Two-helix minibinders against a Knr4/Smi1-like domain-containing protein

The surface the binder covers on this Knr4/Smi1-like domain-containing protein runs from an acidic helix, across strands and a cysteine-bearing turn, to a tryptophan and a loop rich in arginine and proline. A 66-residue minibinder lays two helices over it. All structures and outcomes here are computed, with each verdict coming from a model of the interface rather than an experiment.

Target: MADIQRRLAALASGRPGRPPRSSGRPVDAAAVRELEAFLGAPLPAAVALFLTEIGLGVGPYGGFLAPEKIRYEVQLDRDDCADDGIPVPDLAAPFPITAQDVRTRPFPMRPLPLDGAVRIGQQGCGRWTVLALTGELAGTVWDLDGEWAERTEWRPAAHWPEEPPASGPVHFLDWVERWLDRQ

Starting binder: SELEKRRIKELTRVINYRESLIKYLERVKEIKKEKGKLSKKIQDDVVASYKILQNLKQDLIDILKE

Structure prediction before any mutation:
């Protein structure tokens, strides 16, 4: 965390002739707790710490979605499931993808929304950044291209979603650091 | 710099690819609209896709200025 903050402070100072980059907009601990209560599950510890110490406006595609936007997207997913007569995924249930599942190709084909996972970033073109909340791979980040399909490939997150996926699970802070390496 | 040249190349490739995808998404949206199956999610995704494309183009412009 402190290394990420130092690197963000360096970017925020800017370069001659360039505008400064954001160093983040911290989220109140109360807002984080309200989000967790809404989700029915705690955020992974590294993610909760990132939100309170660094916050919004940092990371690919404008960074972590604001808590109100996350709640909106979760509610929209729940409404769609209800309209279609499909069981609503339980965000507190174990995330079903394991390290073993990503050792082979193709990567797992699963729906979005899925048990134990929440949308945390919007990439456009039907693509999303998703965080595993629970299970063996809690705290990992996934690139999905499934907005327009019932099932999608759950790819370990890359720097650009248009690039090949990472070879294995990518934990949230490693994902942030990989983004920083390209800045 | 070499880092800036790499970033320009990456952004150009991503922007060009996304322009093609957005044209496809617009066609899918119109087909679903004609069939009465246009969802809020699809509408929101198309709007977000244009916004993100414009942000990527602005990033490229910013790099090219200095």
């Amino acid at each position: 965390m402190a290394d990420i903050q130092r690197r963000l402070a360096a970017l925020a100072s800017g370069r001659p002739g360039r505008p400064p980059r954001s160093s983040g907009r911290p989220v109140d601990a109360a807002a984080v707790r309200e989000l967790e209560a809404f989700l029915g599950a705690p955020l992974p510890a590294a993610v909760a710490l990132f939100l309170t110490e660094i916050g919004l406006g940092v990371g690919p595609y404008g960074g972590f979605l604001a808590p109100e936007k996350i709640r909106y997207e979760v509610q929209l997913d729940r409404d769609d499931c209800a309209d279609d007569g499909i069981p609503v995924p339980d965000l507190a249930a174990p995330f079903p993808i394991t390290a073993q599942d990503v050792r082979t190709r193709p990567f797992p084909m699963r729906p979005l929304p899925l048990d134990g996972a929440v949308r945390i970033g919007q990439q456009g073109c039907g693509r999303w950044t998703v965080l595993a909340l629970t299970g063996e791979l809690a705290g990992t980040v996934w690139d999905l291209d499934g907005e327009w399909a019932e099932r999608t490939e759950w790819r370990p997150a890359a720097h650009w979603p248009e690039e090949p996926p990472a070879s294995g699970p990518v934990h949230f802070l490693d994902w942030v650091e990989r983004w920083l390496d390209r800045q | 710099s070499e880092l800036e040249k790499r970033r320009i190349k990456e952004l150009t490739r991503v922007i060009n690819y996304r322009e093609s995808l957005i044209k496809y998404l617009e066609r899918v949206k119109e087909i679903k609209k004609e069939k009465g199956k246009l969802s809020k999610k699809i509408q929101d995704d198309v709007v977000a896709s244009y916004k993100i494309l414009q942000n990527l183009k602005q990033d490229l412009i910013d790099i090219l200025k200095e």

Each design mutates the working design, the best so far, and is compared with it. Mutated positions always belong to the binder.

The first design makes D45→V and I52→L in helix 2. D45 hydrogen-bonds to the target's G126 backbone and W148, while I52 rests against its Y61 and Q123. Predicted affinity falls sharply, and the model cannot place the binder reliably. Valine cannot make aspartate's hydrogen bonds, a plausible cause, though leucine may contribute.

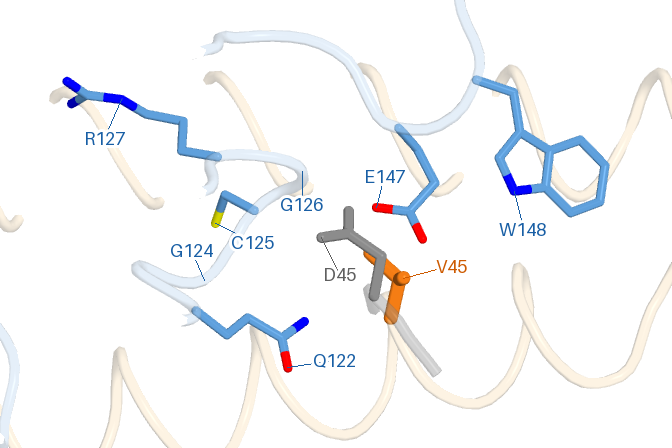
D45→V near target G126 and W148, with the old side chain gray, the new one orange and target residues blue. The close-ups each come from a single predicted structure, whose polar contacts are dashed; the text counts only contacts that most of the models share.

Next come R18→L in helix 1 and K41→R in helix 2. Binder R18 hydrogen-bonds to target Y61 and the Q123 backbone and pairs with E162, close to the positive R127. K41 lies on target L76 and pairs with D77 and D80. The calculation favors this pair, which becomes the working design. L18 makes little contact, but R41 adds salt bridges to target E73 and E147 and a hydrogen bond to the E73 backbone. Arginine's broad charged group probably suits this acidic cluster, although relieving repulsion at 18 could also help.

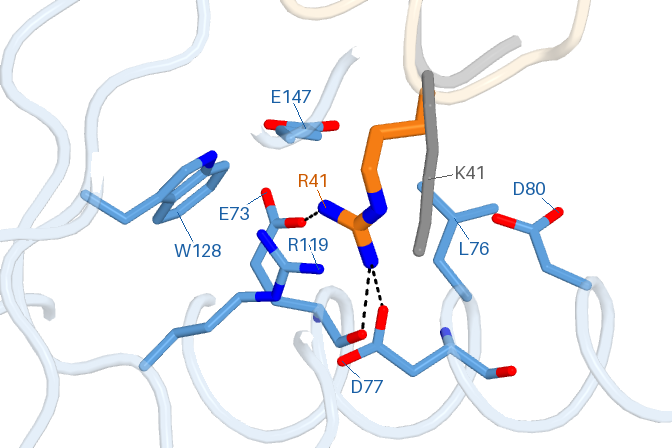
K41→R among target E73, L76, D77, D80 and E147.

L18→K replaces a leucine grazing target Q123 and C125, and E66→Q changes the binder's tail, which lies on target G17, R18 and P19. This design comes out ahead in the prediction and is carried forward. K18 packs against target Y61 and restores the Q123 backbone hydrogen bond, which may explain the gain, while Q66 keeps fewer contacts than the glutamate had.

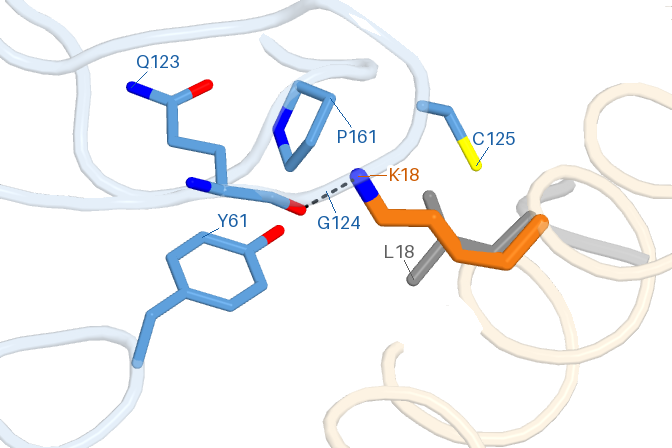
L18→K beside target Y61, Q123 and C125.

In helix 1, L3→D alters a residue that brushes target R18 and Q183, and Y17→K removes a ring that hydrogen-bonds to target R127 and lies against E162. Predicted affinity holds about level, so neither is kept. D3 remains peripheral and K17 still touches E162, suggesting the R127 bond is dispensable.

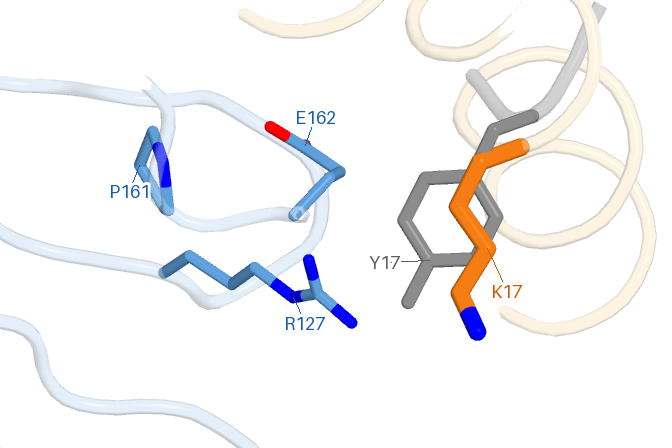
Y17→K near target R127 and E162.

E4→N and R6→Q neutralize two early charges, one just reaching target R18 and the other near the like-charged target R182. The calculation has no clear preference, and the working design stays. N4 hydrogen-bonds to target R18 and Q6 has no stable partner, so this edge seems tolerant.

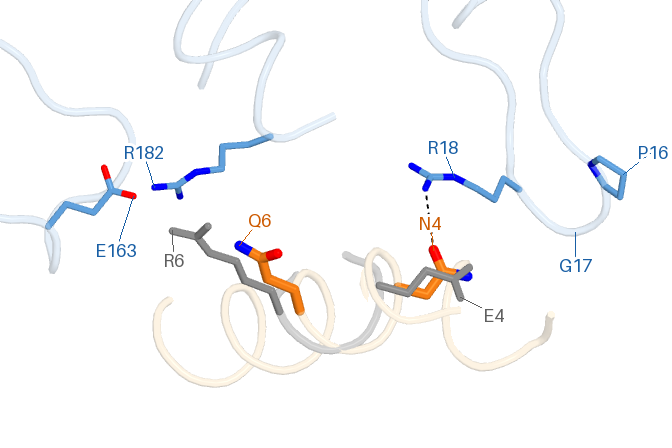
E4→N and R6→Q near target R18 and R182.

K18→R and R41→K restore the starting residues at the target's Y61/Q123 site and its acidic cluster. The swap is expected to hurt and is dropped. Binder R18 regains the salt bridge to target E162, but K41 pairs only with D77, losing E73 and E147. That supports arginine at 41 without isolating its effect.

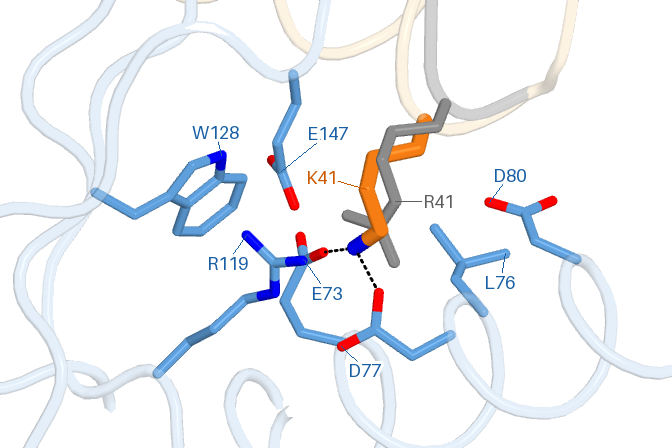
R41→K facing target E73, D77 and E147.

I42→Y enlarges a helix 2 residue with no persistent target contact, and Q66→L changes the tail lying on target G17 and R18. The design comes out behind in the prediction. Y42 finds no partner, L66 only skims target R18, and the binder's V28 and K40 lose their packing on target W148 and L76. A looser tail or a crowding tyrosine could be responsible.

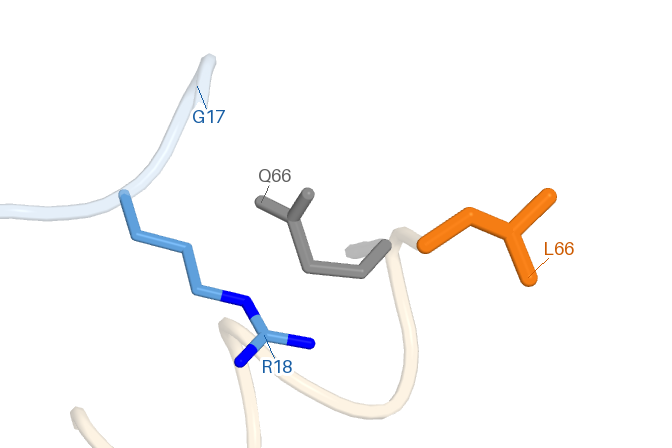
Q66→L beside target G17 and R18.

E10→N replaces a helix 1 glutamate that hydrogen-bonds to target W160 and pairs with R182, while D62→A trims a helix 2 residue grazing target P19. The calculation disfavors the pair. Neither new side chain holds a contact, and losing E10's polar links is the likelier cost in this pose.

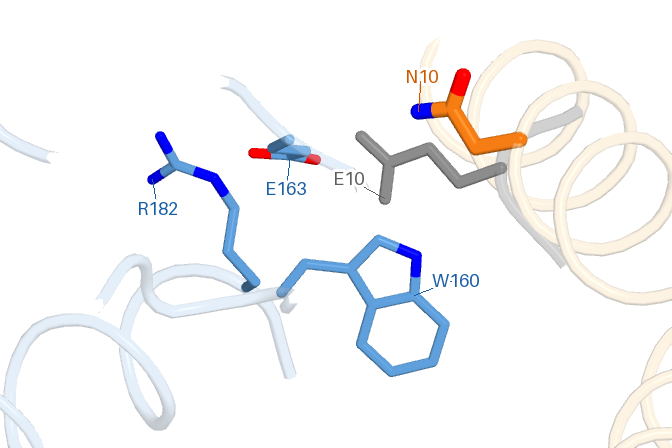
E10→N near target W160, E163 and R182.

K18→T shortens the side chain reaching target Y61 and Q123, and R41→Y puts a ring where arginine meets target E73, D77 and E147. Predicted affinity drops steeply, with no dependable pose to inspect. Tyrosine cannot form those salt bridges, and threonine is a poor helix former, so either could be at fault.

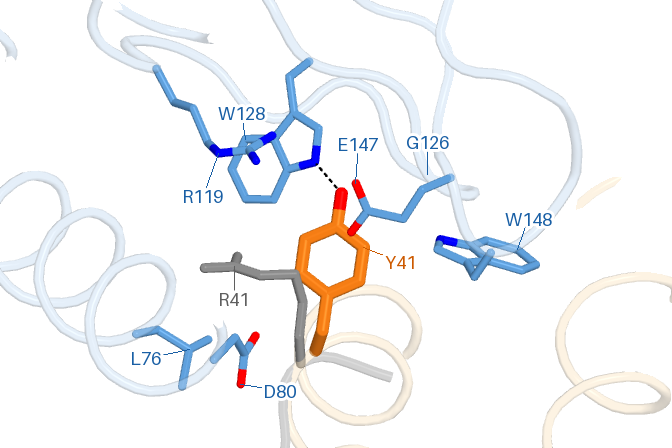
R41→Y near target L76, D80, R119 and E147.

V14→H, D45→Q and S49→T change three central residues. V14 packs against target W160, D45 now hydrogen-bonds to target Q122 and the G126 backbone, and S49 bonds to the C125 backbone. Together they are expected to hurt badly, and the binder's placement becomes uncertain. Each replacement is larger, perhaps too large for such close contacts.

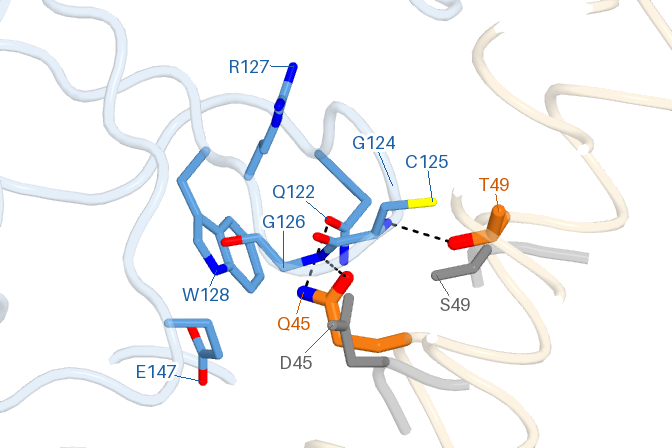
D45→Q and S49→T at target Q122, C125 and G126.

R7→I removes a positive charge near target R21, and K18→W replaces the lysine at target Y61 and Q123. The design falls far behind in the prediction and has no trustworthy pose. Easing repulsion at 7 seems an unlikely cause, so tryptophan's bulk is the stronger suspect.

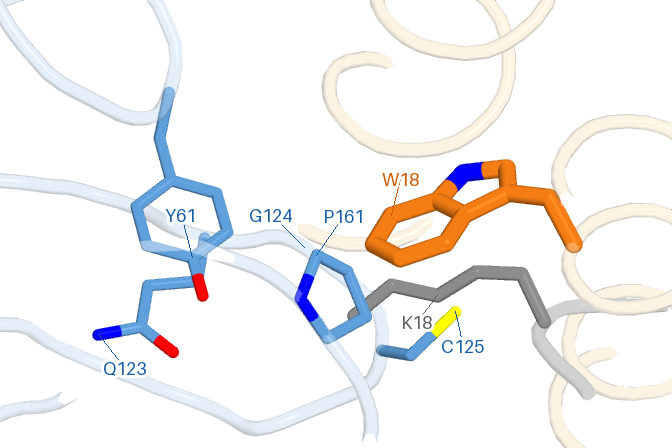
K18→W near target Y61, Q123 and C125.

K18→L revisits that Y61/Q123 site, along with L21→N, a helix 1 position resting on target C125. Predicted affinity hardly moves, and the working design stands. N21 still packs on C125, while L18 gives up the Q123 hydrogen bond. Unless asparagine compensates, that bond matters less than the earlier gain suggested.

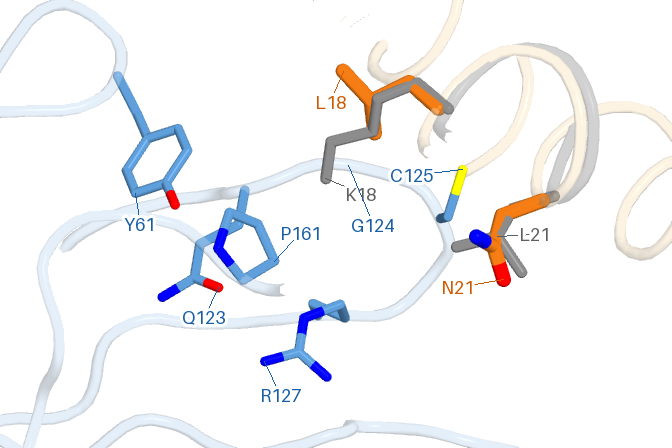
K18→L and L21→N around target Y61, Q123 and C125.

Another design combines R6→F, near target R182, with K18→E, at target Y61 and Q123, and A48→Q, where helix 2 lies against target Q122. The calculation strongly disfavors it and settles on no reliable pose. Glutamate could be repelled by target E162, or glutamine could overfill alanine's space, but the causes cannot be separated.

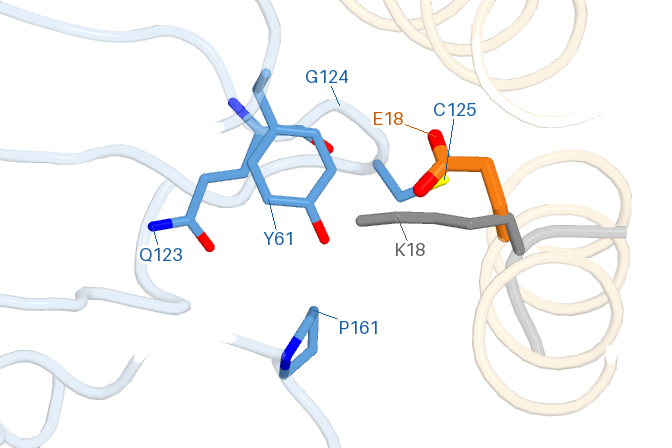
K18→E near target Y61 and Q123, with the variant laid onto the earlier design's pose.

L3→K changes the helix 1 residue brushing target R18 and Q183, while K51→E and L60→F change helix 2 residues with no lasting target contact. Predicted affinity rises, making this the working design. None of the new side chains holds onto the target, so their contacts do not explain the gain. The pose shifts, with binder R13 settling against target W160 and binder E10 losing its hydrogen bond there.

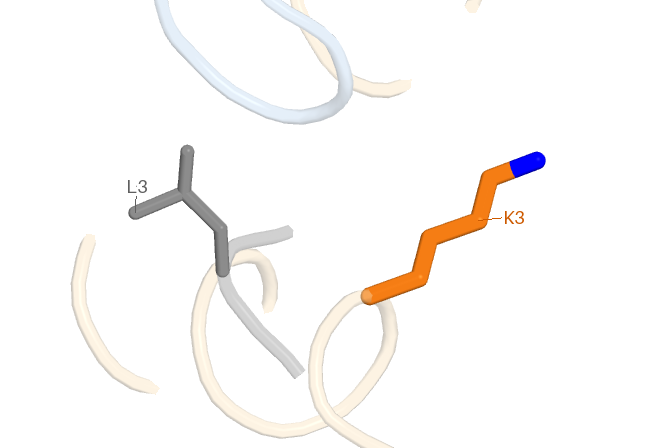
L3→K, with the old binder laid onto the new pose and no target residue close enough to draw.

R13→F, R41→D and D45→N follow. R13 lies on target W160, R41 pairs with target E73, D77 and D80, and D45 hydrogen-bonds to target Q122 and the C125 and G126 backbone. The combination is expected to hurt. F13 keeps the W160 packing, and N45 keeps the backbone bonds but not the one to Q122. D41 pairs with target R119, yet loses the acidic partners and sits near the like-charged E73, making charge reversal the likeliest cost.

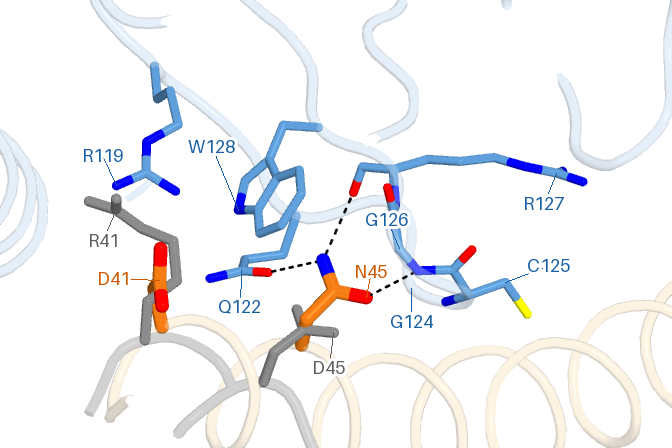
R41→D and D45→N near target R119, Q122, C125 and G126.

Y17→L replaces a tyrosine that now hydrogen-bonds to the target's Q123 backbone and packs on C125, and D44→Y replaces a helix 2 aspartate bonded to target Y72. This design comes out behind in the prediction. L17 makes only glancing contact, Y44 lies against target Y72 and L76, and binder D45 loses its bonds to the target backbone. The added packing apparently cannot repay the lost hydrogen bonds.

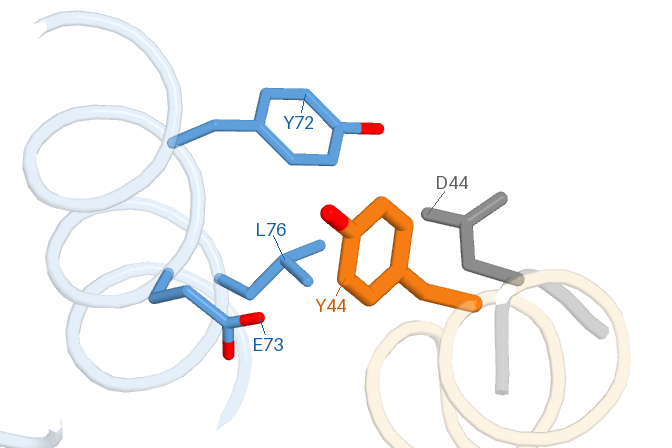
D44→Y beside target Y72, E73 and L76.

Y17→R, L21→K and D45→N alter three residues that all touch target C125, with D45 also bonded to Q122 and G126. Predicted affinity falls a long way. In a shifted pose, binder R17 lies against target E162, K21 pairs with target D145 near the positive R127, and N45 bonds to target E147 instead of the turn. Since N45 held the turn in another design, the new charges may be what displaces it.

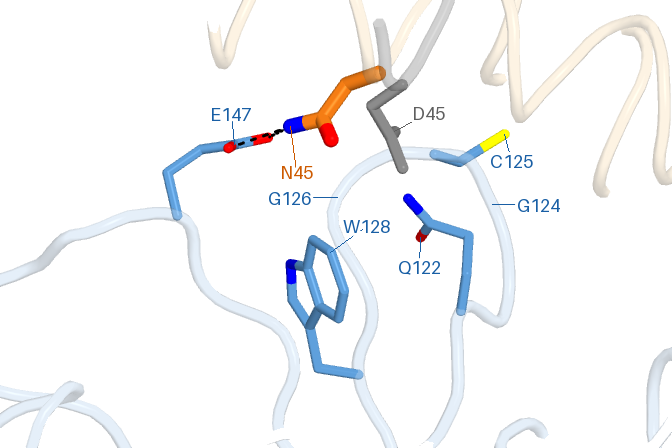
D45→N near target Q122, C125, G126 and E147.

L21→I reshapes the side chain on target C125, and D59→G removes a helix 2 aspartate that packs on target P19 and pairs with target R21. The prediction is essentially unchanged, and neither is adopted. I21 keeps its packing and G59 scarcely reaches P19. The salt bridge seems expendable, or is offset by a new one between binder R13 and target E162.

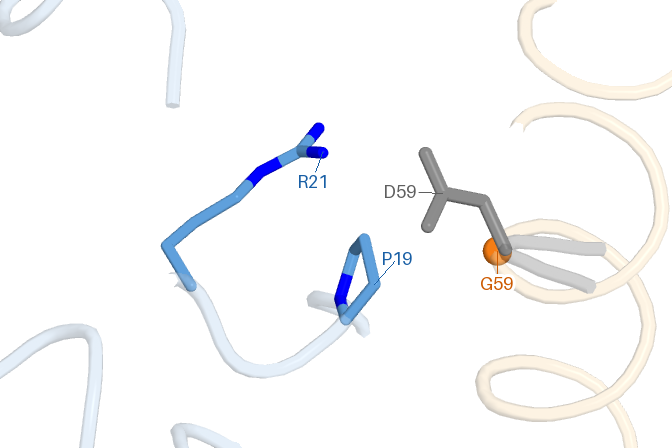
D59→G near target P19 and R21.

The best design overall carries L3→K, R18→K, K41→R, K51→E, L60→F and E66→Q. It comes out far ahead of the start in the prediction, with a confidently modelled interface.

Final binder: SEKEKRRIKELTRVINYKESLIKYLERVKEIKKEKGKLSKRIQDDVVASYEILQNLKQDFIDILKQ

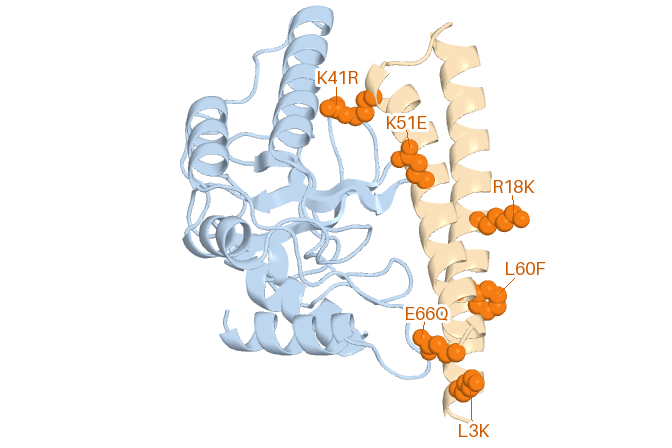
The final complex, with the target pale blue, the binder pale orange and side chains that differ from the start as orange spheres.

The predictions favor a binder anchored by helix 2, though every position was tested alongside other mutations. Arginine is preferred at 41, reaching target E73, D77 and D80, and designs with lysine, tyrosine or aspartate there all fall behind. At the target's Q122–G126 segment, the favored set is aspartate at 45 and serine at 49 for backbone hydrogen bonds, with a small alanine at 48. Every design replacing D45 is disfavored. Beside them, binder D44 bonds to target Y72 and binder I52 packs on Q123.

Helix 1 has more latitude in the calculation. Position 18 accepts lysine or leucine, while threonine, tryptophan and glutamate appear only in strongly disfavored designs. Against target C125, the final pose uses tyrosine at 17 and leucine at 21, where isoleucine and asparagine are also tolerated. Binder R13 and L56 cover target W160, and binder I63 and Q66 lie along the target's G17 and R18. The predictions argue against removing the positive charge at 41, enlarging residues around the target's C125 turn, or placing positive charges at 17 and 21 together.